User: The target is the rhodanese-like domain-containing protein from Brachyspira pilosicoli.
Target sequence: MTLDNGVIVLTPSEFEKKMQELDEFTIIDVRTELEHNYEGMIENSLLIDFLRPRVFKREIEKLDKNNIYLIYCSVGKLGIDAASYMKSVGFENLYVLEGGLKAWNKYLGDDTKVSKFSREEIIEKRKNL
Starting binder sequence: MSDLDYMVEMLADFFGLDPEEAREARRRLRRYARRMPRRSVRILARFARRVRRKRRRGEVMIDIDEEEYELLQELYLNVVRPQ

Predicted starting complex, target first:
């Protein structure tokens, strides 16, 4: 499905097929570090937290705007928001995972391609920062 | 809408809560907020109202300062994804 601004929204099966078809692409996780660590991530994702706008803007400036980006969040809403911002600053090839990581895990039938940390591990890691 | 309602709406927005998850988060937040400093609860309530206002204007990127961000992460760990 293509949004009015040209961002393309893919079902989990379409998202997986897109990854198989493309020679080069970058997967961007726009969730927070806690979500990433606690709920897991798609393998080889680059984490760029959309809830930290200065960090998000700085990190996407390092990216080639003509490359292909596959973007996801937990359930899809923030992924669309992040992709819409990237489109507004000149990114051309933007795909968003419909239903986010929640839909992705349901599609896969388990979290075998997703790493996560327990609540205790997250709390302990924050103590050492 | 109450301050609690605004805060739950914000959590649902940022963390992708469905209606059942939002109802459960509401119950947990009511309990958890009693243990939080009053100043922290006021910051969250004002933050949640700002988020709603900006979303109604169609804004996709919302500035979040460090204190708001840390409180949001505290709610994630204790209200959205508790043990």
């Amino acid at each position: 499905m293509t949004l009015d601004n040209g961002v393309i929204v893919l079902t989990p099966s379409e998202f997986e097929k897109k990854m198989q078809e493309l020679d080069e692409f970058t997967i961007i996780d726009v969730r927070t570090e806690l979500e990433h660590n606690y709920e897991g991530m798609i393998e080889n994702s680059l984490l760029i937290d959309f809830l930290r706008p200065r960090v998000f803007k700085r990190e996407i400036e390092k990216l080639d705007k003509n490359n292909i980006y596959l973007i996801y969040c937990s359930v899809g809403k923030l992924g669309i928001d992040a992709a819409s911002y990237m489109k507004s600053v000149g990114f051309e090839n933007l795909y968003v995972l419909e239903g986010g990581l929640k839909a992705w895990n349901k599609y896969l039938g388990d979290d075998t391609k997703v790493s996560k940390f327990s609540r205790e591990e997250i709390i302990e890691k924050r103590k050492n920062l | 809408m109450s301050d609690l309602d605004y805060m739950v709406e914000m959590l649902a927005d940022f963390f992708g809560l469905d209606p059942e998850e939002a109802r459960e988060a509401r119950r947990r937040l009511r309990r958890y907020a009693r243990r939080m400093p009053r100043r922290s609860v006021r910051i969250l309530a004002r933050f949640a109202r700002r988020v709603r206002r900006k979303r109604r204007r169609g804004e996709v990127m919302i500035d979040i300062d460090e204190e708001e961000y840390e409180l949001l992460q505290e709610l994630y760990l204790n209200v959205v994804r508790p043990q």
The structures and binding outcomes discussed here were all generated by a prediction model; none was measured. The first round takes the starting binder as its template. Does D18W + Q73Y impair predicted binding of this binder to the target?

Advisor: Yes, binding is predicted to be impaired, so the template stays as it was. Asp18, in a loop after the binder's first helix, forms a salt bridge with the target's Lys102; Trp18 only packs against that lysine. Gln73, on the binder's fourth helix, lies against the target's Thr32 and Leu34. Tyr73 keeps Leu34, loses Thr32 and reaches Arg126 instead. The binder's Tyr76 also loses its contact with the target's Tyr38. The two replacements came together, so the loss can't be assigned to either.

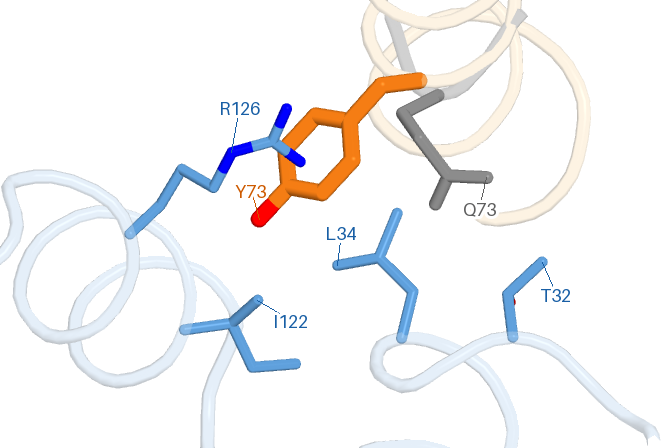
Close-up of Q73Y, with the old side chain in gray, the new one in orange and the target's Thr32, Leu34, Ile122 and Arg126 in blue. In every panel, a dashed line is a polar contact in that particular model; the text goes by what most predictions agree on, which may be fewer bonds.

User: Does Q73L, on its own, leave predicted binding unchanged?

Advisor: No, predicted binding goes up, and Leu73 joins the template. Leu73 rests on the same two target residues as Gln73 did, Thr32 and Leu34. A likely reason is polarity: a greasy side chain suits Leu34 better than an amide does. Nearby, the binder's Tyr69 gains contact with the target's Leu51 and Leu77 with Ile122. Tyr76 gives up Leu34 and Tyr38, and Arg81 also leaves Tyr38, so the gain isn't simply a matter of more contacts.

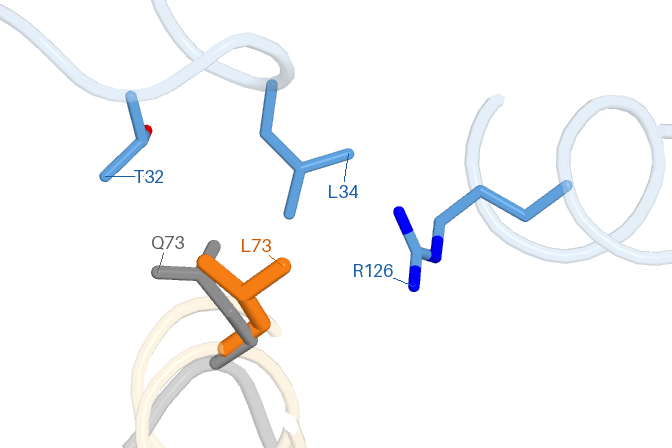
Close-up of Q73L beside the target's Thr32, Leu34 and Arg126.

User: My supervisor asked me to check this one: is the L77Y version predicted to be a better binder than the template?

Advisor: No, it's predicted to be a much poorer binder, and Leu77 stays. Leu77, on the fourth helix, packs against the target's Leu34 and Ile122, while its backbone hydrogen-bonds to Arg119. Tyr77 still touches Leu34 and Ile122 and adds Phe117, but that backbone bond goes. The whole binder shifts, costing the Asp18 salt bridge with Lys102 and Tyr76's hydrogen bond to the target's Glu39. The larger, ring-bearing side chain probably doesn't fit here without moving its neighbors.

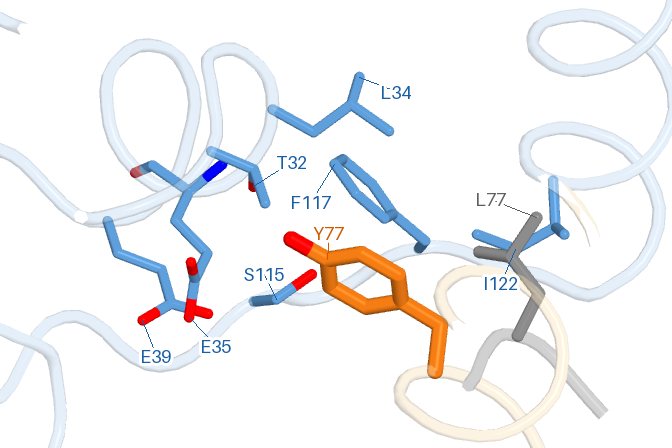
Close-up of L77Y with the target's Thr32, Leu34, Glu35, Glu39, Ser115, Phe117 and Ile122.

User: Is F15N + L73A + Y76N expected to increase the affinity of the binder for the target?

Advisor: No; a large decrease is expected, and the template is kept. In it, Phe15 on the first helix packs on the target's Glu35, Leu73 covers Thr32 and Leu34, and Tyr76 packs on Glu35 and hydrogen-bonds to Glu39. The model can't place any of the three new side chains with confidence, so their contacts can't be read. All three are smaller than what they replace, and lost contact surface is a reasonable guess at the cause. How much each contributes is unknown.

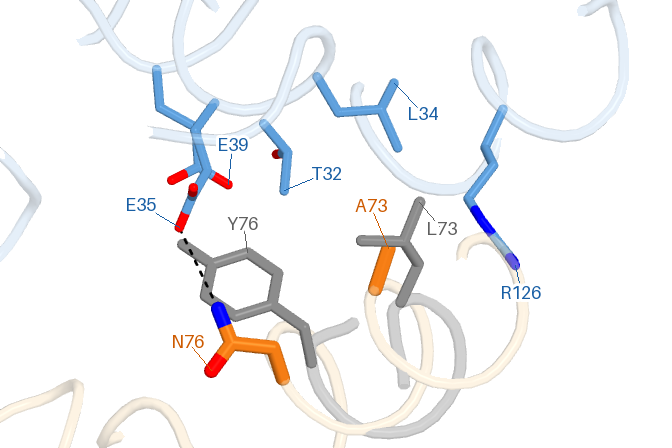
Close-up of L73A + Y76N near the target's Thr32, Leu34, Glu35, Glu39 and Arg126.

User: Would I64L disrupt predicted binding to the target?

Advisor: Yes, binding is predicted to be weaker, and Ile64 stays. Ile64 sits in the loop before the fourth helix and packs on the target's Leu51. Leu64 has the same size and greasiness but only grazes Leu51. Tyr69 also loses its packing on Asp49 and Leu51, and Arg55 its salt bridge with Asp81, while Tyr76 gains Leu34. Since size and polarity are unchanged, the different branching of the side chain is the likely source of the poorer contact.

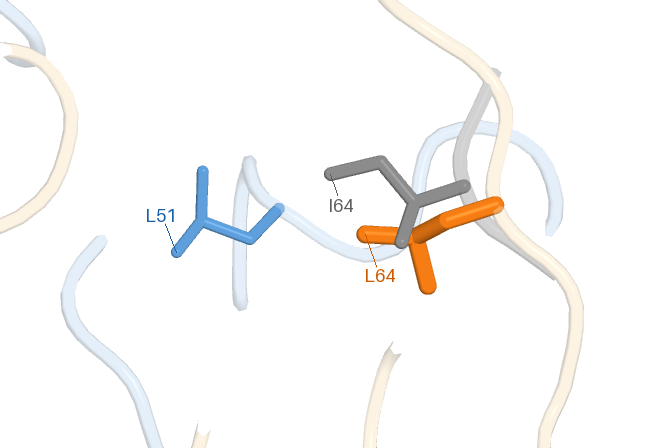
Close-up of I64L beside the target's Leu51.

User: Does Y6R + A33E + V80I impair predicted binding?

Advisor: No, it's predicted to improve binding, and all three replacements enter the template. Position 6 is on the first helix, 33 on the second and 80 on the fourth. None of them has a steady contact with the target, before or after. Two of the changes introduce charged side chains and the third a slightly larger greasy one, but the contacts don't explain the gain, and nothing shows which replacement matters.

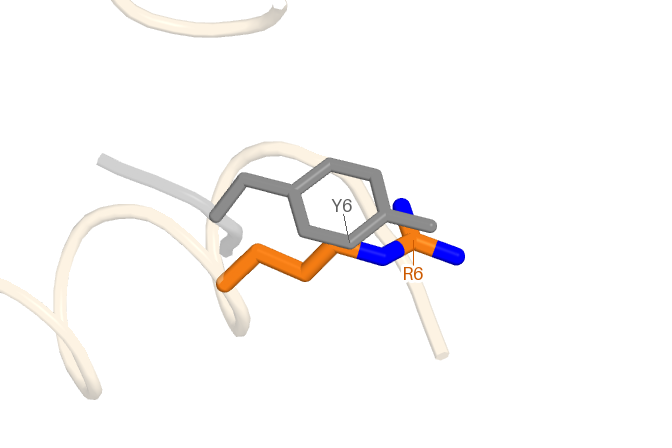
Close-up of Y6R, where no target residue is close enough to be drawn.

User: Does F15I + L73Q + Q83Y leave predicted binding unchanged?

Advisor: No, predicted binding goes down sharply, and the template doesn't change. Phe15 packs on the target's Glu35, whereas the smaller Ile15 makes only slight contact with Glu35 and Ser74. Gln73 keeps Leu34 but loses Thr32. At the binder's tail, Gln83 has a faint contact with Arg119; Tyr83 has equally faint ones with Arg119 and Tyr38. Putting the polar glutamine back at 73 undoes a replacement that helped when made alone, so it probably accounts for part of the drop, though the round doesn't isolate it.

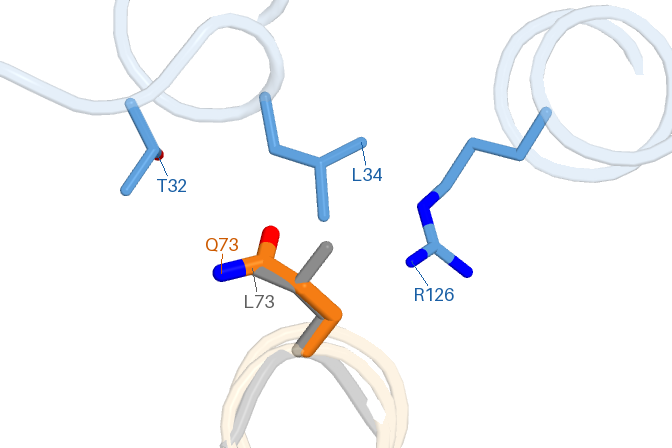
Close-up of L73Q with the target's Thr32, Leu34 and Arg126.

User: Another one my supervisor wants checked: is the L72Y version predicted to be a better binder than the template?

Advisor: No, it's predicted to be a far poorer one, so Leu72 stays. Leu72, next to Leu73 on the fourth helix, has only a marginal contact with the target's Leu51. Tyr72 does more on paper, packing on both Thr32 and Leu51, while Tyr69 loses its own packing on Leu51. The contacts alone don't explain so large a drop. The added bulk may crowd the neighboring side chains, but that is only an inference.

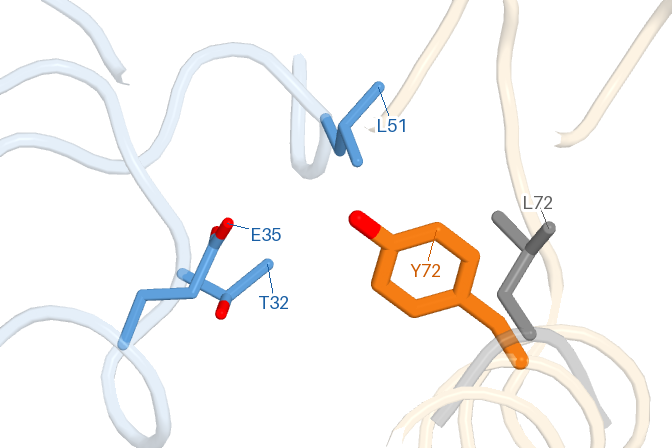
Close-up of L72Y near the target's Thr32, Glu35 and Leu51.

User: Is D13N + I64R + L73M expected to increase affinity?

Advisor: No; a large decrease is expected, and none of the three is adopted. Asp13, on the first helix, has a salt bridge with the target's Lys77, though it also lies near the like-charged Asp81. The neutral Asn13 only brushes Lys77 and Leu78. Ile64 packs on Leu51; Arg64 instead hydrogen-bonds to that residue's backbone. Met73 keeps Thr32 and Leu34 and adds Arg126, so lost contact at 73 isn't the explanation. The lost charge pair and the lost greasy packing are both plausible causes, and they can't be separated here.

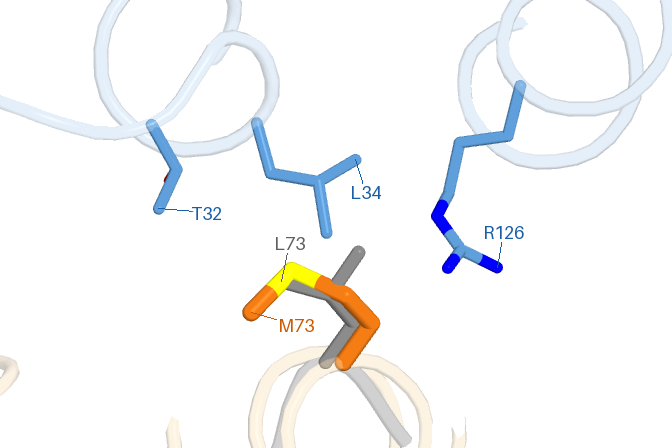
Close-up of L73M beside the target's Thr32, Leu34 and Arg126.

User: Would L17M + R81I disrupt predicted binding?

Advisor: No, it's predicted to enhance binding, and both replacements go into the template. Position 17, in the loop after the first helix, has no steady contact with the target either way. Arg81, just past the fourth helix, forms a salt bridge with the target's Glu39. Ile81 gives that up and packs on Tyr38 and Arg119. Phe15 also gains contact with Leu51, and Leu77 with Arg126. Greasy packing may be worth more than the charge pair at this spot, but L17M came along, so R81I can't take sole credit.

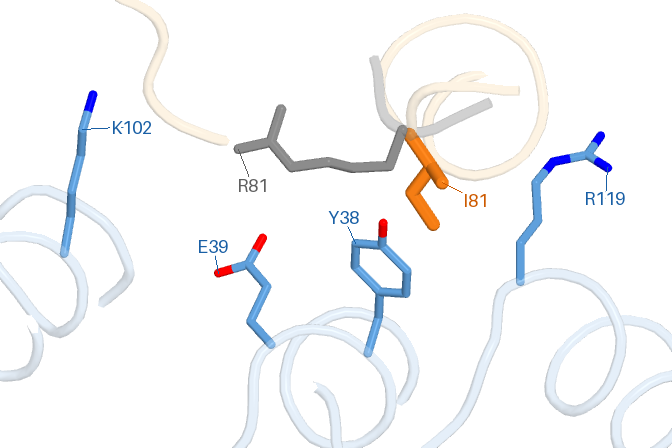
Close-up of R81I with the target's Tyr38, Glu39, Lys102 and Arg119.

User: Does D18Y impair predicted binding?

Advisor: No; binding is predicted to stay about the same, and the template keeps Asp18. The salt bridge between Asp18 and the target's Lys102 disappears, and Tyr18 packs against that lysine instead. The backbones of Phe15 and Gly16 also pick up hydrogen bonds, to Ser74 and Lys102 respectively. These gains may offset the lost charge pair. Either way, a negative charge at 18 doesn't look essential.

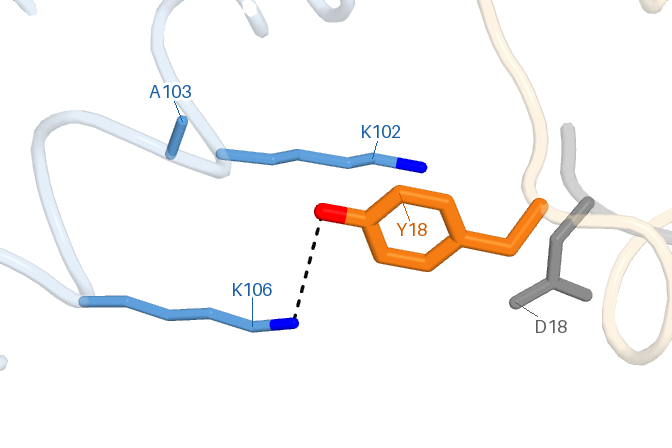
Close-up of D18Y near the target's Lys102, Ala103 and Lys106.

User: Does R55Y leave predicted binding unchanged?

Advisor: Yes, it's predicted to be about unchanged, and Arg55 remains in the template. Arg55, on the third helix, has a salt bridge with the target's Asp81 but sits close to Lys77, which carries the same charge. Tyr55 has neither interaction and packs on Lys77. Asp13 swaps its salt bridge with Lys77 for simple packing, Phe14 gains Leu78, and Phe15 loses Leu51. Relief from the like charge may help balance what is lost.

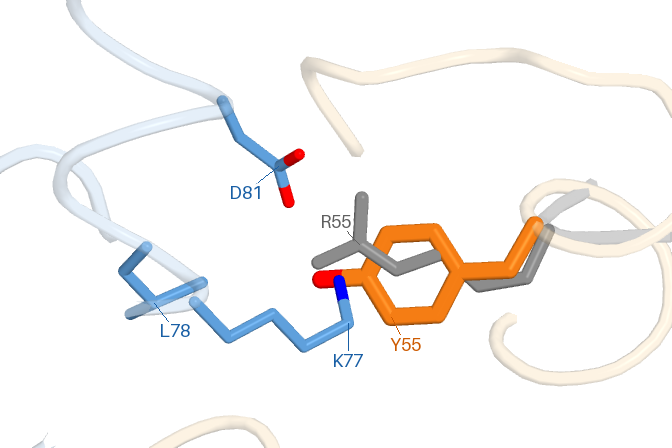
Close-up of R55Y with the target's Lys77, Leu78 and Asp81.

User: For my supervisor again: is the F15R version predicted to be a better binder than the template?

Advisor: No, it's predicted to be a poorer binder, and Phe15 stays. Phe15 packs on the target's Glu35 and Leu51. Arg15 forms salt bridges with Glu35 and Glu39, which looks attractive, but its contact with Leu51 is gone. Phe14 leaves Leu51 as well, moving to Leu78, and Glu21 loses its salt bridge with Lys102. The new charge pairs apparently don't make up for the lost aromatic packing and the disturbance around it.

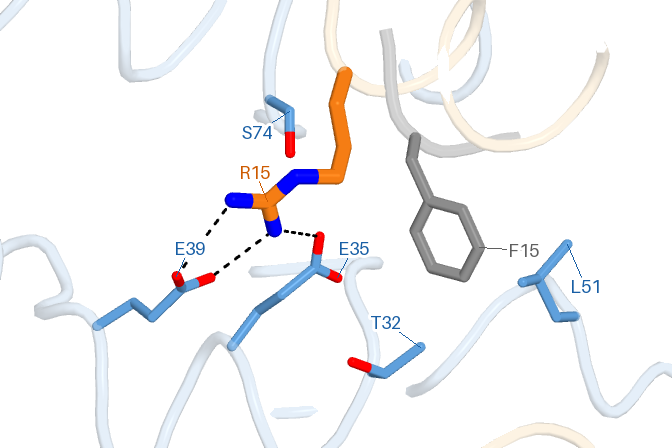
Close-up of F15R beside the target's Thr32, Glu35, Glu39, Leu51 and Ser74.

User: Is M61Q + L73R expected to increase affinity?

Advisor: No; a large decrease is expected, and the template stands. Met61, in the loop after the third helix, is surrounded by the target's Phe50, Pro53, Phe56, Lys57 and Tyr85. The polar Gln61 keeps only Phe50. Leu73 packs on Thr32, Leu34 and Arg126, while Arg73 keeps Leu34 and brings its positive charge close to that of Arg126. A new salt bridge from Glu66 to Arg52 doesn't rescue the design. Both replacements put polar groups where greasy ones sat, and either could be responsible.

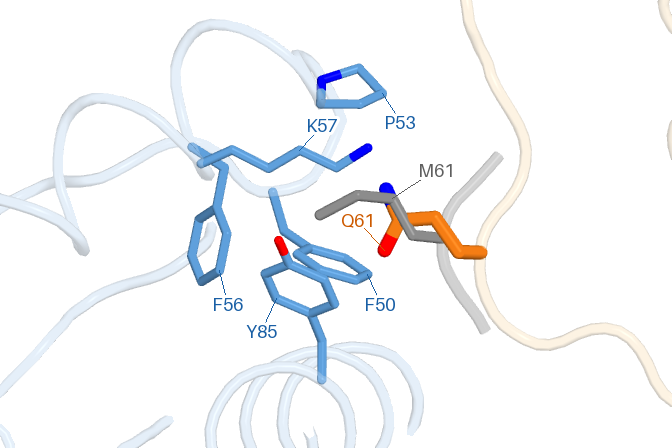
Close-up of M61Q with the target's Phe50, Pro53, Phe56, Lys57 and Tyr85.

User: Would R55L + Y69R + E70Q disrupt predicted binding?

Advisor: Yes, binding is predicted to be badly disrupted, and none of the three is kept. Leu55 has no steady contact with the target. Tyr69, on the fourth helix, hydrogen-bonds to Asp49 and packs on Asp49, Leu51 and Arg52; Arg69 gains a salt bridge with Asp49 but loses Leu51 and sits near the like-charged Arg52. Glu70 has a salt bridge with Arg126, which Gln70 replaces with hydrogen bonds. The like charges at 69 and the weakened charge pairing at 70 are plausible causes, but the round can't rank them.

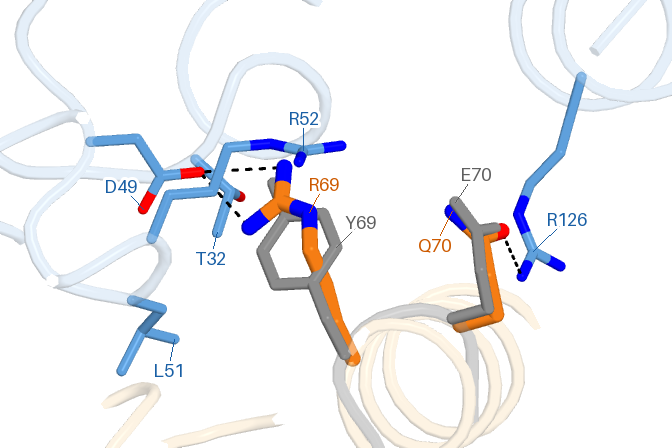
Close-up of Y69R + E70Q near the target's Thr32, Asp49, Leu51, Arg52 and Arg126.

User: Does R55N + L73P impair predicted binding?

Advisor: Yes, it's predicted to be severely impaired, and the template is unchanged. Asn55 loses the salt bridge with the target's Asp81 and barely reaches Lys77. Pro73 keeps Leu34 but loses Thr32 and Arg126, and elsewhere Phe15 leaves Leu51 and Met61 leaves Phe56. Proline generally fits poorly within a helix, which makes it the likelier culprit, though the pair was never split.

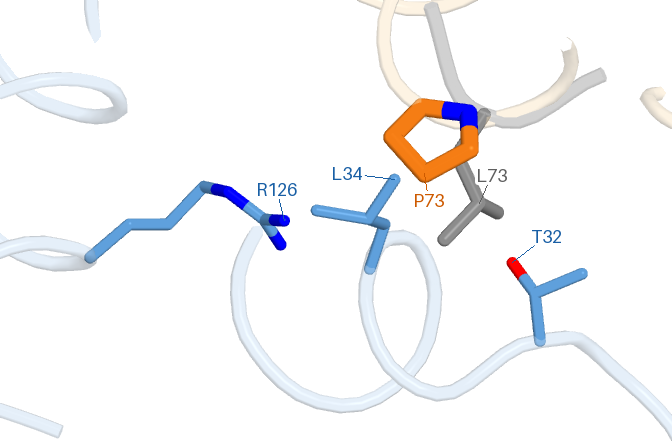
Close-up of L73P with the target's Thr32, Leu34 and Arg126.

User: Does D63E + L73Y leave predicted binding unchanged?

Advisor: No, predicted binding goes down by a large margin, and the template keeps Asp63 and Leu73. Asp63, in the loop before the fourth helix, barely meets the target's Pro53, and Glu63 packs on it more fully. Tyr73 holds Leu34 and Arg126 but drops Thr32. Phe15 loses Leu51 and Arg55 its salt bridge with Asp81, despite a new one between Glu66 and Arg52. The bulky ring at 73 may be a poor fit, but D63E can't be ruled out as a contributor.

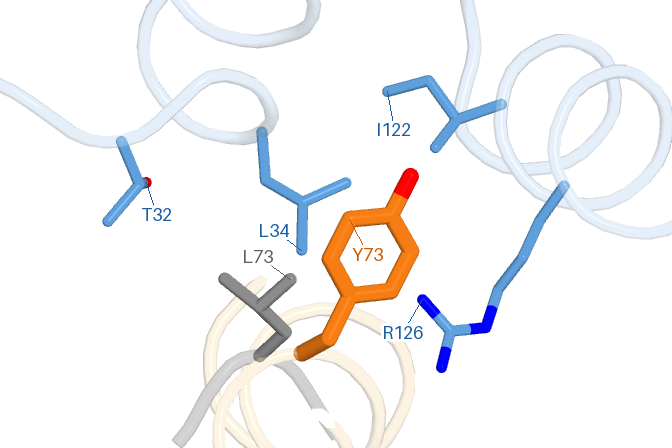
Close-up of L73Y beside the target's Thr32, Leu34, Ile122 and Arg126.

User: Which design ends up best, and what does this target want from a binder?

Advisor: The best design is the starting binder with Y6R, L17M, A33E, Q73L, V80I and R81I, and it is predicted to bind far better than the start.
Final binder sequence: MSDLDRMVEMLADFFGMDPEEAREARRRLRRYERRMPRRSVRILARFARRVRRKRRRGEVMIDIDEEEYELLLELYLNVIIPQ

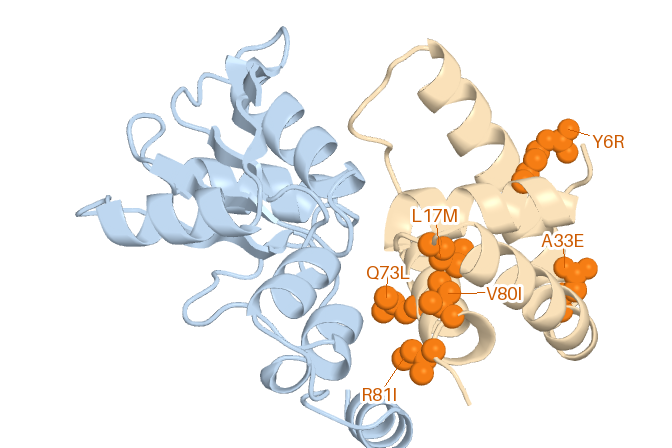
The whole final complex, with the target in pale blue, the binder in pale orange and the side chains that differ from the start as orange spheres.

The predictions favor a greasy core on the binder's fourth helix, ringed by charge pairs. Leucine at 73, against the target's Thr32 and Leu34, has the clearest support, since it helped on its own. Every other residue tried there came in a losing combination, so their separate costs stay open. Leucine is also favored at 72 and 77, where tyrosine alone was very costly.

Around the target's Leu51, the predictions favor isoleucine at 64, even over leucine, and phenylalanine at 15, even over an arginine that gains salt bridges. Methionine at 61 suits the mostly greasy surroundings of Phe50, Pro53, Phe56 and Tyr85, though its loss was tested only alongside another change. Isoleucine at 81, against Tyr38 and Arg119, looks useful with the same caution.

Tyr69 and Tyr76 combine packing with hydrogen bonds to Asp49 and Glu39. Negative side chains at 13, 21 and 70 face the target's Lys77, Lys102 and Arg126. Keeping all of these is sensible, but none was tested by itself. Positions 18 and 55 look more forgiving, as tyrosine alone does about as well at either.

What to avoid, on these predictions, is extra bulk at 72 or 77, trading greasy contacts for polar ones, and positive charge beside Arg52 or Arg126. Positions away from the target deserve attention too: Y6R + A33E + V80I helped without any steady contact, for reasons the model's contacts don't reveal.